Fitting a small helical binder to an archaeal TIGR00725 family protein

A tyrosine sits at the end of a helix in this archaeal TIGR00725 family protein, flanked by a threonine and an arginine. Together with nearby lysines and an isoleucine on a loop, they form a partly greasy, partly positive site, the target for a 75-residue minibinder. All structures and changes in binding described here are computed, and none is measured.

Target sequence: MKIAVCGSSAITDKKTAKKAFEIGKEIAKNDILLLTGAGTGYPYEAAKGTFSNNGKVMGISPAKDEEKHINTYRFPKDVFTEIEYTGLKIPARNFPLVKEADAIIIISGQTGTLNEFTIAFHYQKPIGILKGSGGVTEILDKIADICNKNNEKDNIVYSEDPKELIQLVMNKLNQ

Starting binder: NRVDSMSRDELIRELQAVVARHGPKGATAEDLEDSAEAAYAAGEDEQSGYYQYMAKLLKENGNMTAAQLLARLQQ

In silico complex, binder last:
Amino acid sequence: MKIAVCGSSAITDKKTAKKAFEIGKEIAKNDILLLTGAGTGYPYEAAKGTFSNNGKVMGISPAKDEEKHINTYRFPKDVFTEIEYTGLKIPARNFPLVKEADAIIIISGQTGTLNEFTIAFHYQKPIGILKGSGGVTEILDKIADICNKNNEKDNIVYSEDPKELIQLVMNKLNQ
Amino acid sequence: NRVDSMSRDELIRELQAVVARHGPKGATAEDLEDSAEAAYAAGEDEQSGYYQYMAKLLKENGNMTAAQLLARLQQ
């Protein structure tokens, strides 16, 4: 079971950052492989939570190699058990990140996160939204209502609580 | 935006910073565009604009790397 954590590359709220870390801990506790875009922000906080709890973290990097990852993108290495260097750049990297995942978690975010949401929505993957995390999460319910053609919005779950959110996503995956 | 009207000495200092950050081969315009995208995604708008400007500068100067342009300016 693989869950991607998507969200803002910039942390603007410490409470949300702590919840992102706790999401990562819950992922590790459930023996789930965490996927991220290998960048910064709330997905990095989740990666720290998973890695520090002996979970596996795979980064799907936009860079073509380790040198570009570190020096061009200024992306971390310290919390990843493995990094795949796609060379696809942002935003093209977002597609294989979401496609590889069985479900996604969304924490705040802007256009890149919205892009990842629409990919998962299209493929009818479970989508967990951290309520109260800001950014595009404030409008994803409206987007889902407008775009709903084949019951795609039935795959979307919401919670403000990290443990509950992971449980809701896992329940969708078992359906 | 501090890059709008740089003197030759200021440009040399900025190219030196880019080379130091991106390694001994220097950065290509493509590398700086990728750096700009990463900065943009992180909400670092001034830094993103800086990288876009420096990428454009390299393209306008024969598509040299930052290290190559720096060497030309210091000849």

A script picks the substitutions and applies them to the best design so far, called the template.

The first design carries p.Ser35Thr in the binder's second helix, where the serine hydrogen bonds to the backbone of target Thr72. Under this substitution, predicted affinity moves sharply upward, and the design becomes the template. Threonine keeps the bond, while binder Arg21 and His22 now rest against target Asn71, with His22 also bonding to its backbone. The added methyl group may settle the binder in a way that brings its first helix closer.

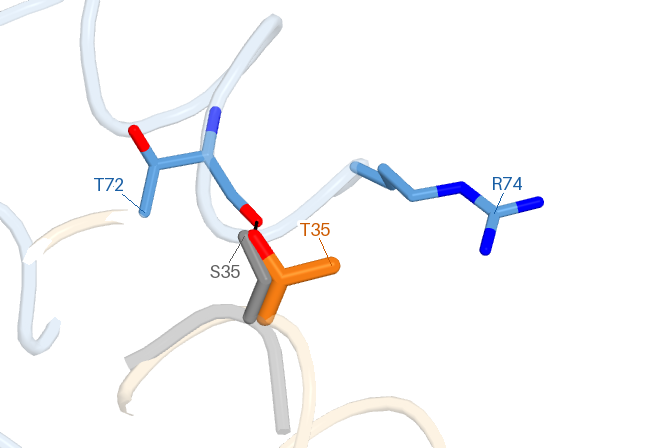
The p.Ser35Thr substitution beside target Thr72 and Arg74, with the old side chain gray, the new one orange and target residues blue. Dashes in these pictures mark polar contacts in a single prediction; the text goes by what most predictions agree on, which may be fewer bonds.

The next design combines p.Thr35Ser, p.Ala41Gln and p.Asn63Gly. Binder Thr35 bonds to target Thr72, Ala41 in the second helix grazes target Ser9 and Ala10, and the binder's loop residue Asn63 has no lasting contact. This variant is predicted to bind worse, so the template stays. Gln41 reaches target Ile90, but the first helix loses its new contacts with Asn71. That points toward the return to serine, although the three effects cannot be separated.

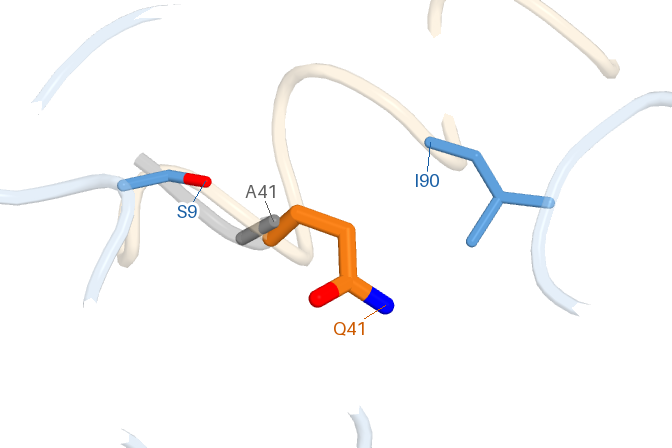
The p.Ala41Gln substitution with target Ser9 and Ile90.

A single change is made to the binder's second helix: p.Ala42Pro, at an alanine that brushes target Ser9, Ala10 and Thr40. The predicted outcome for binding is a decline, and the change is dropped. Proline only skims target Ala10 and Thr12, though binder Ala38 gains contact with target Phe75. Proline lacks the backbone hydrogen used in helical bonding, so it may distort this turn.

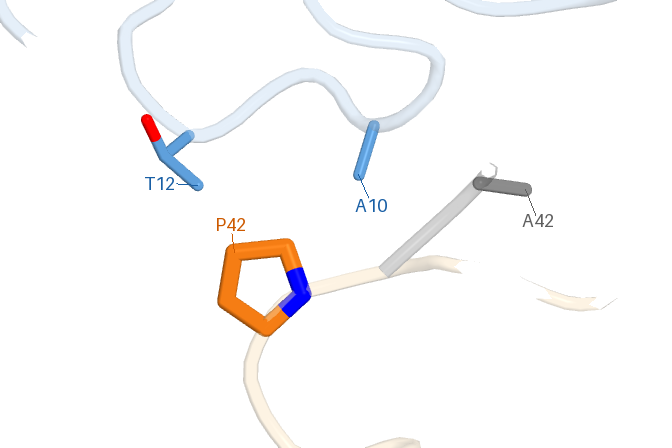
The p.Ala42Pro substitution near target Ala10 and Thr12, with the old binder laid onto the new pose.

Next come p.Ala17Glu, p.Asp34Ile and p.Ala41Met. On the binder, Ala17 in the first helix has no regular partner, Asp34 in the second lies against target Tyr73 and forms a salt bridge with Lys89, and Ala41 grazes target Ser9 and Ala10. One would expect this variant to bind more tightly than the template, and all three substitutions carry forward.

Ile34 lies against target Thr72 and Tyr73. Met41 meets target Ile90 and makes a backbone hydrogen bond with Ala10, while Glu17 finds no partner. Binder Asp31 also gains contact with target Thr72, and binder Glu37 loosens its contact with Ile90. Nonpolar packing plausibly outweighs the lost salt bridge, but no single substitution can take the credit.

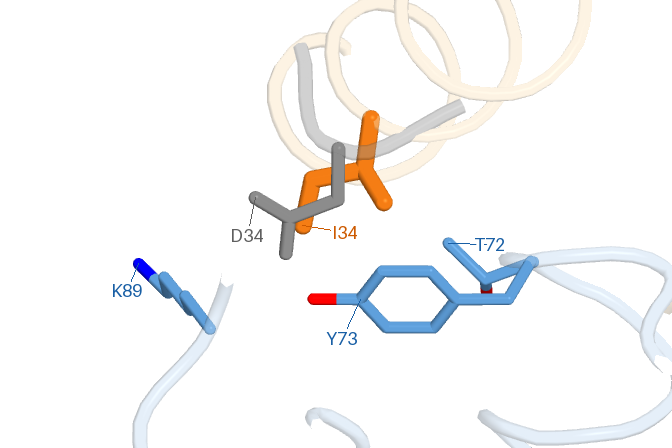
The p.Asp34Ile substitution with target Thr72, Tyr73 and Lys89.

In the binder's third helix, p.Asp45His replaces an aspartate with no persistent target contact. Computed affinity moves upward, and this design becomes the template. Histidine has no persistent contact either, and a hydrogen bond from binder Tyr51 to target Arg74 disappears. The contacts do not explain the gain.

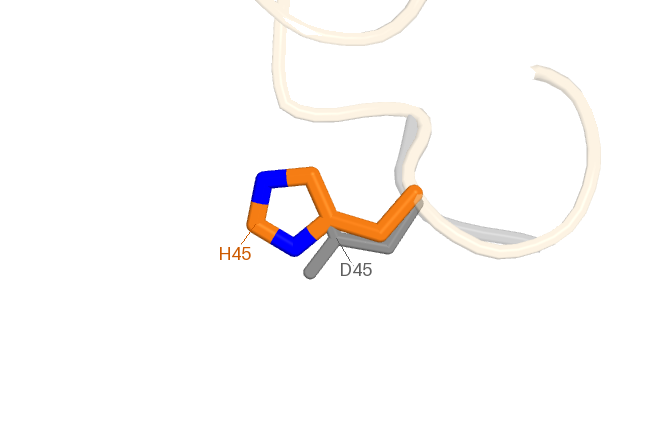
The p.Asp45His substitution, with no target residue close enough to draw.

The substitution p.Glu44Gln alters a binder loop residue that forms a salt bridge with target Arg74. The variant is predicted to bind about equally well, and the template is unchanged. Neutral glutamine lets go of the target, but Arg74 picks up a salt bridge from binder Glu17 and a hydrogen bond from binder Tyr51. These alternative partners may make up the difference.

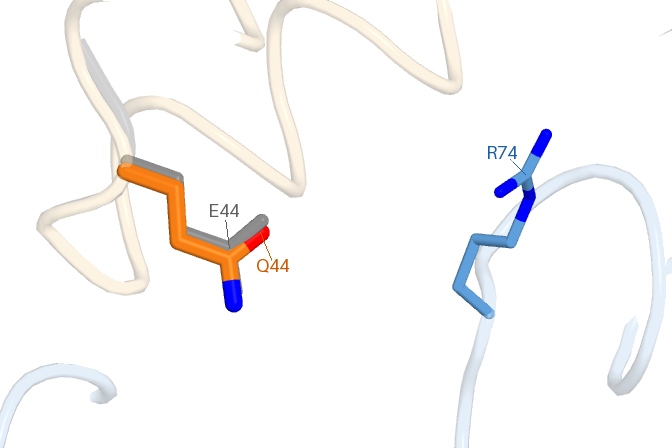
The p.Glu44Gln substitution with target Arg74.

Three changes are made to the binder's second helix: p.Ile34Asn, p.Ala38Ile and p.Met41Ile. Ile34 rests on target Thr72 and Tyr73, Ala38 on that same tyrosine, and Met41 on target Ile90. The modelled outcome is a steep decline in binding, and the design is set aside. It cannot be placed reliably on the target, so its contacts are unknown. A polar amide and two branched side chains may spoil a closely fitting nonpolar surface.

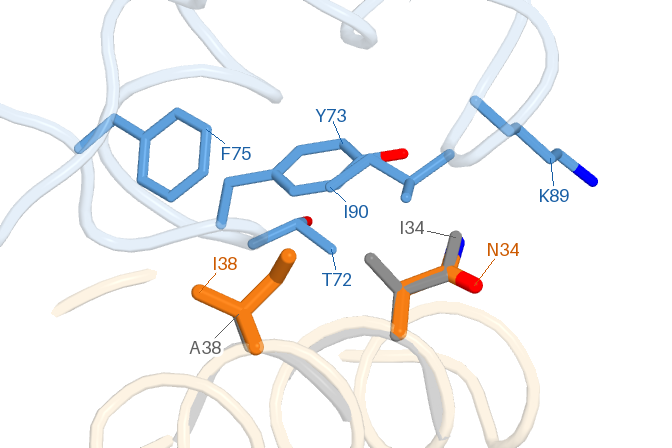
The p.Ile34Asn and p.Ala38Ile substitutions laid onto the template's pose, near target Thr72, Tyr73, Phe75, Lys89 and Ile90.

Another design joins p.Ile34Val, p.Met41Pro and p.Glu44Gln. In the template, Ile34 touches target Thr72 and Tyr73, Met41 touches target Ile90, and Glu44 pairs with target Arg74. One would expect weaker binding from this variant, and it is not kept.

Valine retains both neighbors, but proline gives up Ile90 and just brushes target Ser9 and Ala10. Arg74 again switches to binder Glu17 and Tyr51. Binder Arg21 moves its hydrogen bond from the backbone of target Asn71 to that of Ile70, and binder Asp31 stops pressing on Thr72. Since p.Glu44Gln alone looks neutral, the proline or the smaller valine is the likelier cause.

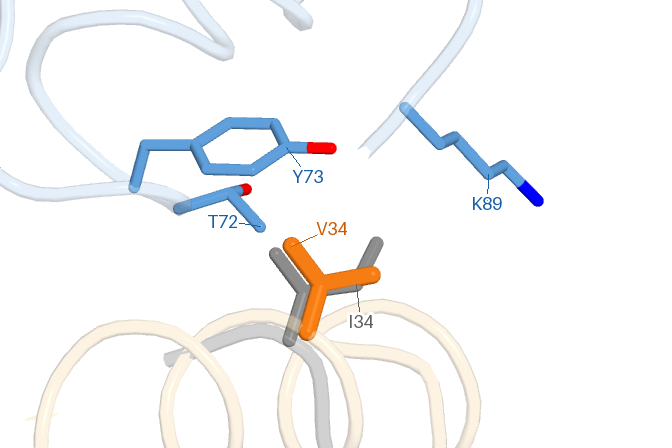
The p.Ile34Val substitution with target Thr72, Tyr73 and Lys89.

The substitutions p.His22Tyr, p.Thr35Ala and p.Met41Glu arrive together. Binder His22 bonds to the backbone of target Asn71 and touches Thr72, Thr35 bonds to the Thr72 backbone and leans on target Arg74, and Met41 covers target Ile90. Under these changes, predicted affinity falls a long way, and the template stands. No dependable arrangement of the complex emerges. Each change could contribute: tyrosine is bulkier, alanine has no hydroxyl, and glutamate brings charge to a greasy contact.

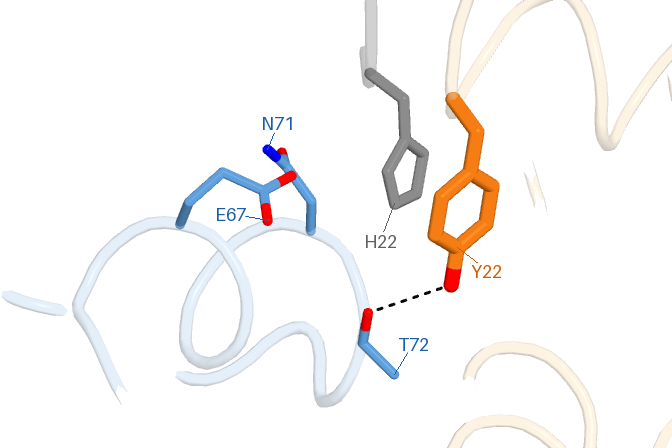
The p.His22Tyr substitution with target Glu67, Asn71 and Thr72.

With p.Thr35Gln, the only residue changed is the binder threonine that bonds to target Thr72 and touches Arg74. This variant is predicted to bind far worse and is discarded. Its position on the target is uncertain. Glutamine can form hydrogen bonds, but it is likely too long for a spot where the short hydroxyl side chains of serine and threonine already reach the backbone.

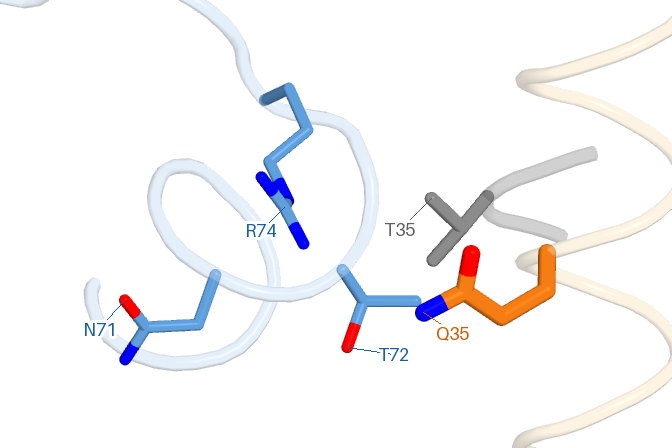
The p.Thr35Gln substitution with target Asn71, Thr72 and Arg74.

A change is made to the binder's first helix: p.Arg21Ser. The arginine bonds to the backbone of target Asn71 and lies against both that residue and Arg74, a fellow positive charge. The predicted outcome is a large loss of binding, so arginine stays. The variant has no trustworthy placement. Arginine's reach and hydrogen bonding seem to be worth more than any relief from charge repulsion.

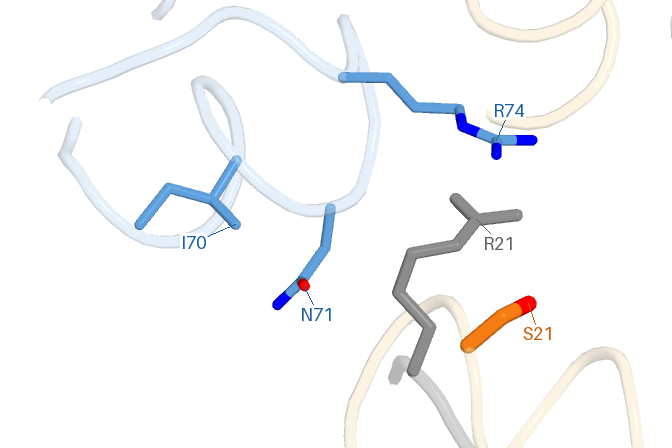
The p.Arg21Ser substitution with target Ile70, Asn71 and Arg74.

In the second helix, p.Asp31Asn replaces a binder aspartate that forms a salt bridge with target Lys68 and both touches and hydrogen bonds to Thr72. One would expect this variant to bind much more weakly than the template, which is retained. The prediction settles on no clear binding mode. Asparagine is nearly the same shape as aspartate, which suggests that the negative charge facing Lys68 matters.

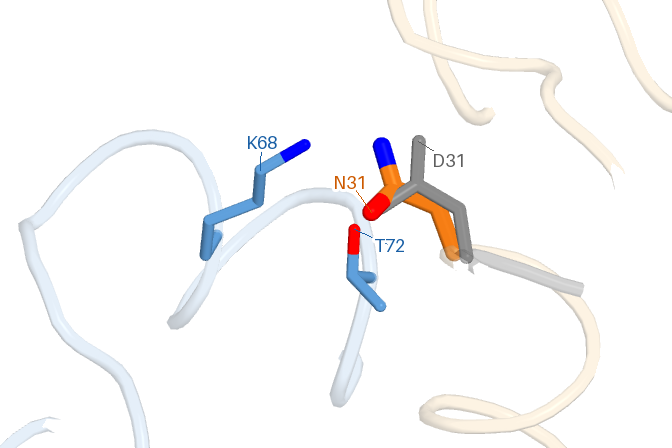
The p.Asp31Asn substitution laid onto the template's pose, beside target Lys68 and Thr72.

The next design carries p.His22Glu, p.Thr35Ala and p.Met41Ala. The original histidine and threonine bond to the target backbone at Asn71 and Thr72, and the methionine lies on target Ile90. Modelled affinity drops steeply, and none of the three is adopted. The complex is too uncertain to read contacts from. Losing a hydroxyl, a ring and a long nonpolar side chain may remove several supports at once, in unknown shares.

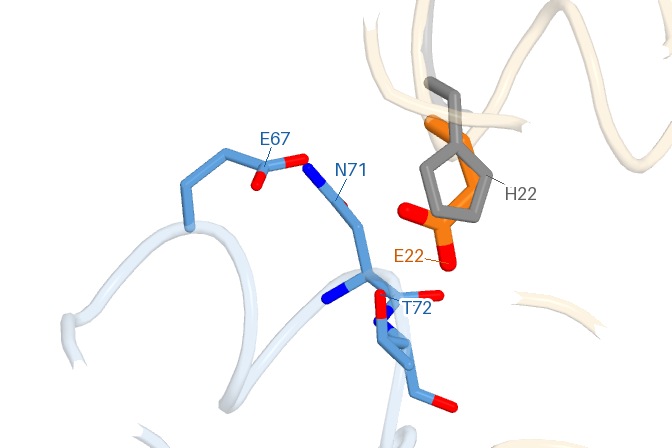
The p.His22Glu substitution laid onto the template's pose, beside target Glu67, Asn71 and Thr72.

The substitution p.Glu37Ala shortens a glutamate in the binder's second helix that only grazes target Ile90. The variant is expected to bind far worse, so glutamate remains. No reliable pose is found, and so faint a contact does not explain so large an effect. The negative charge might help at a distance on this positive site.

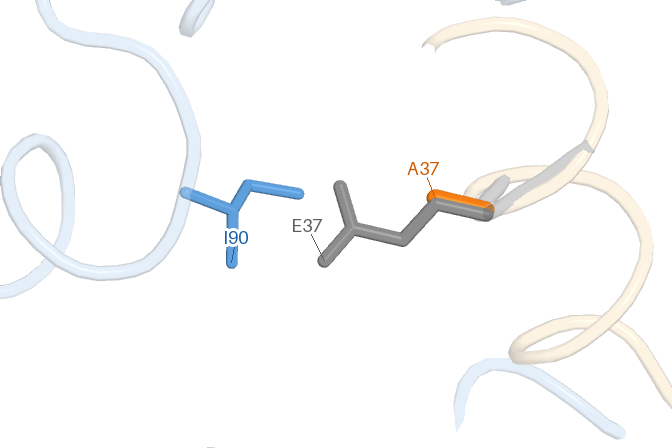
The p.Glu37Ala substitution laid onto the template's pose, near target Ile90.

One position along, the change is p.Ala38Ile, at a binder alanine that sits against target Tyr73. The computed outcome is a large decline in binding, leaving the template in place. Isoleucine touches both Tyr73 and target Phe75, and binder Tyr51 regains its bond to target Arg74. Extra contact need not mean a better fit: the branched side chain may crowd a place where the helix has to lie close.

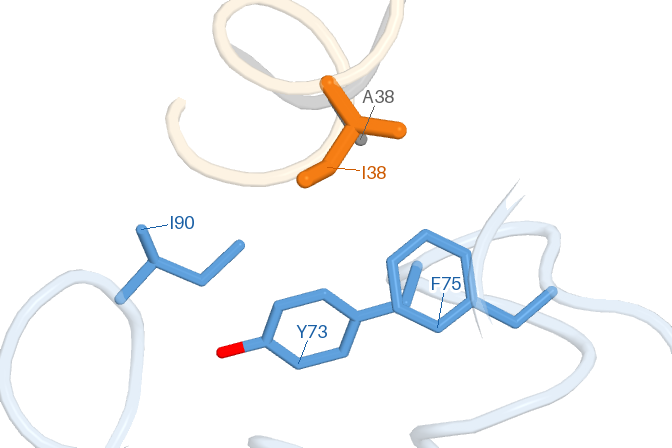
The p.Ala38Ile substitution with target Tyr73, Phe75 and Ile90.

With p.Met41Asn, an amide replaces the binder methionine resting on target Ile90. One would expect much weaker binding than with the template, and the change is not kept. Asparagine merely skims target Ser9 and Ala10, the binder shifts, and its Arg21 loses hold of target Asn71 and Arg74. A long nonpolar side chain here may help position the whole interface.

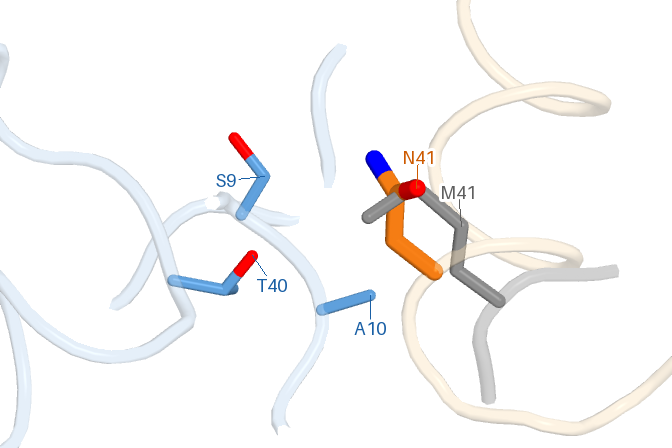
The p.Met41Asn substitution near target Ser9, Ala10 and Thr40, with the old binder laid onto the new pose.

The best design overall is the fifth, which carries p.Ala17Glu, p.Asp34Ile, p.Ser35Thr, p.Ala41Met and p.Asp45His. It is predicted to bind far better than the starting binder, with a confidently modelled interface.

Final binder: NRVDSMSRDELIRELQEVVARHGPKGATAEDLEITAEAAYMAGEHEQSGYYQYMAKLLKENGNMTAAQLLARLQQ

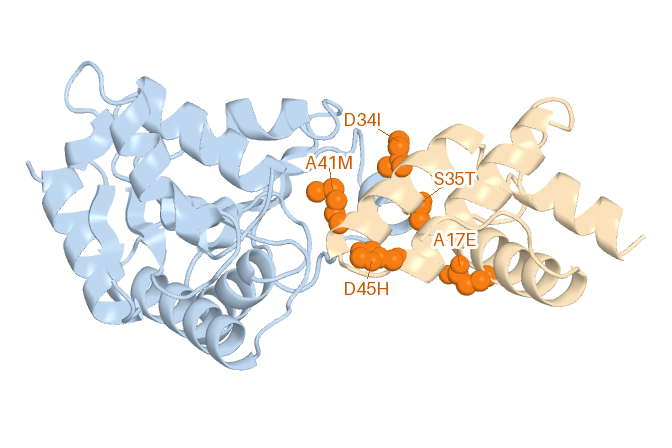
The whole final complex, with the target pale blue, the binder pale orange and side chains that differ from the start shown as orange spheres.

The predictions favor a binder that hydrogen bonds to the target backbone at Asn71 and Thr72, using a long arginine at position 21, histidine at 22 and a compact threonine at 35. Alongside these, they favor a nonpolar strip: isoleucine at 34 and a small alanine at 38 against target Tyr73, and a flexible methionine at 41 reaching target Ile90. The case for positions 22 and 34 is less direct, since neither is changed alone.

They also favor acidic side chains around that strip, especially binder Asp31 facing target Lys68 and, for less obvious reasons, binder Glu37. Binder Glu30 pairs with target Lys89 but is untested, while the salt bridge from binder Glu44 looks replaceable. Histidine is preferred to aspartate at binder position 45 despite having no steady partner. The changes to avoid in the binder, on these predictions, are shortening Arg21, neutralizing 31 or 37, enlarging 35 or 38, putting a short polar residue at 41, and introducing proline near the end of the second helix.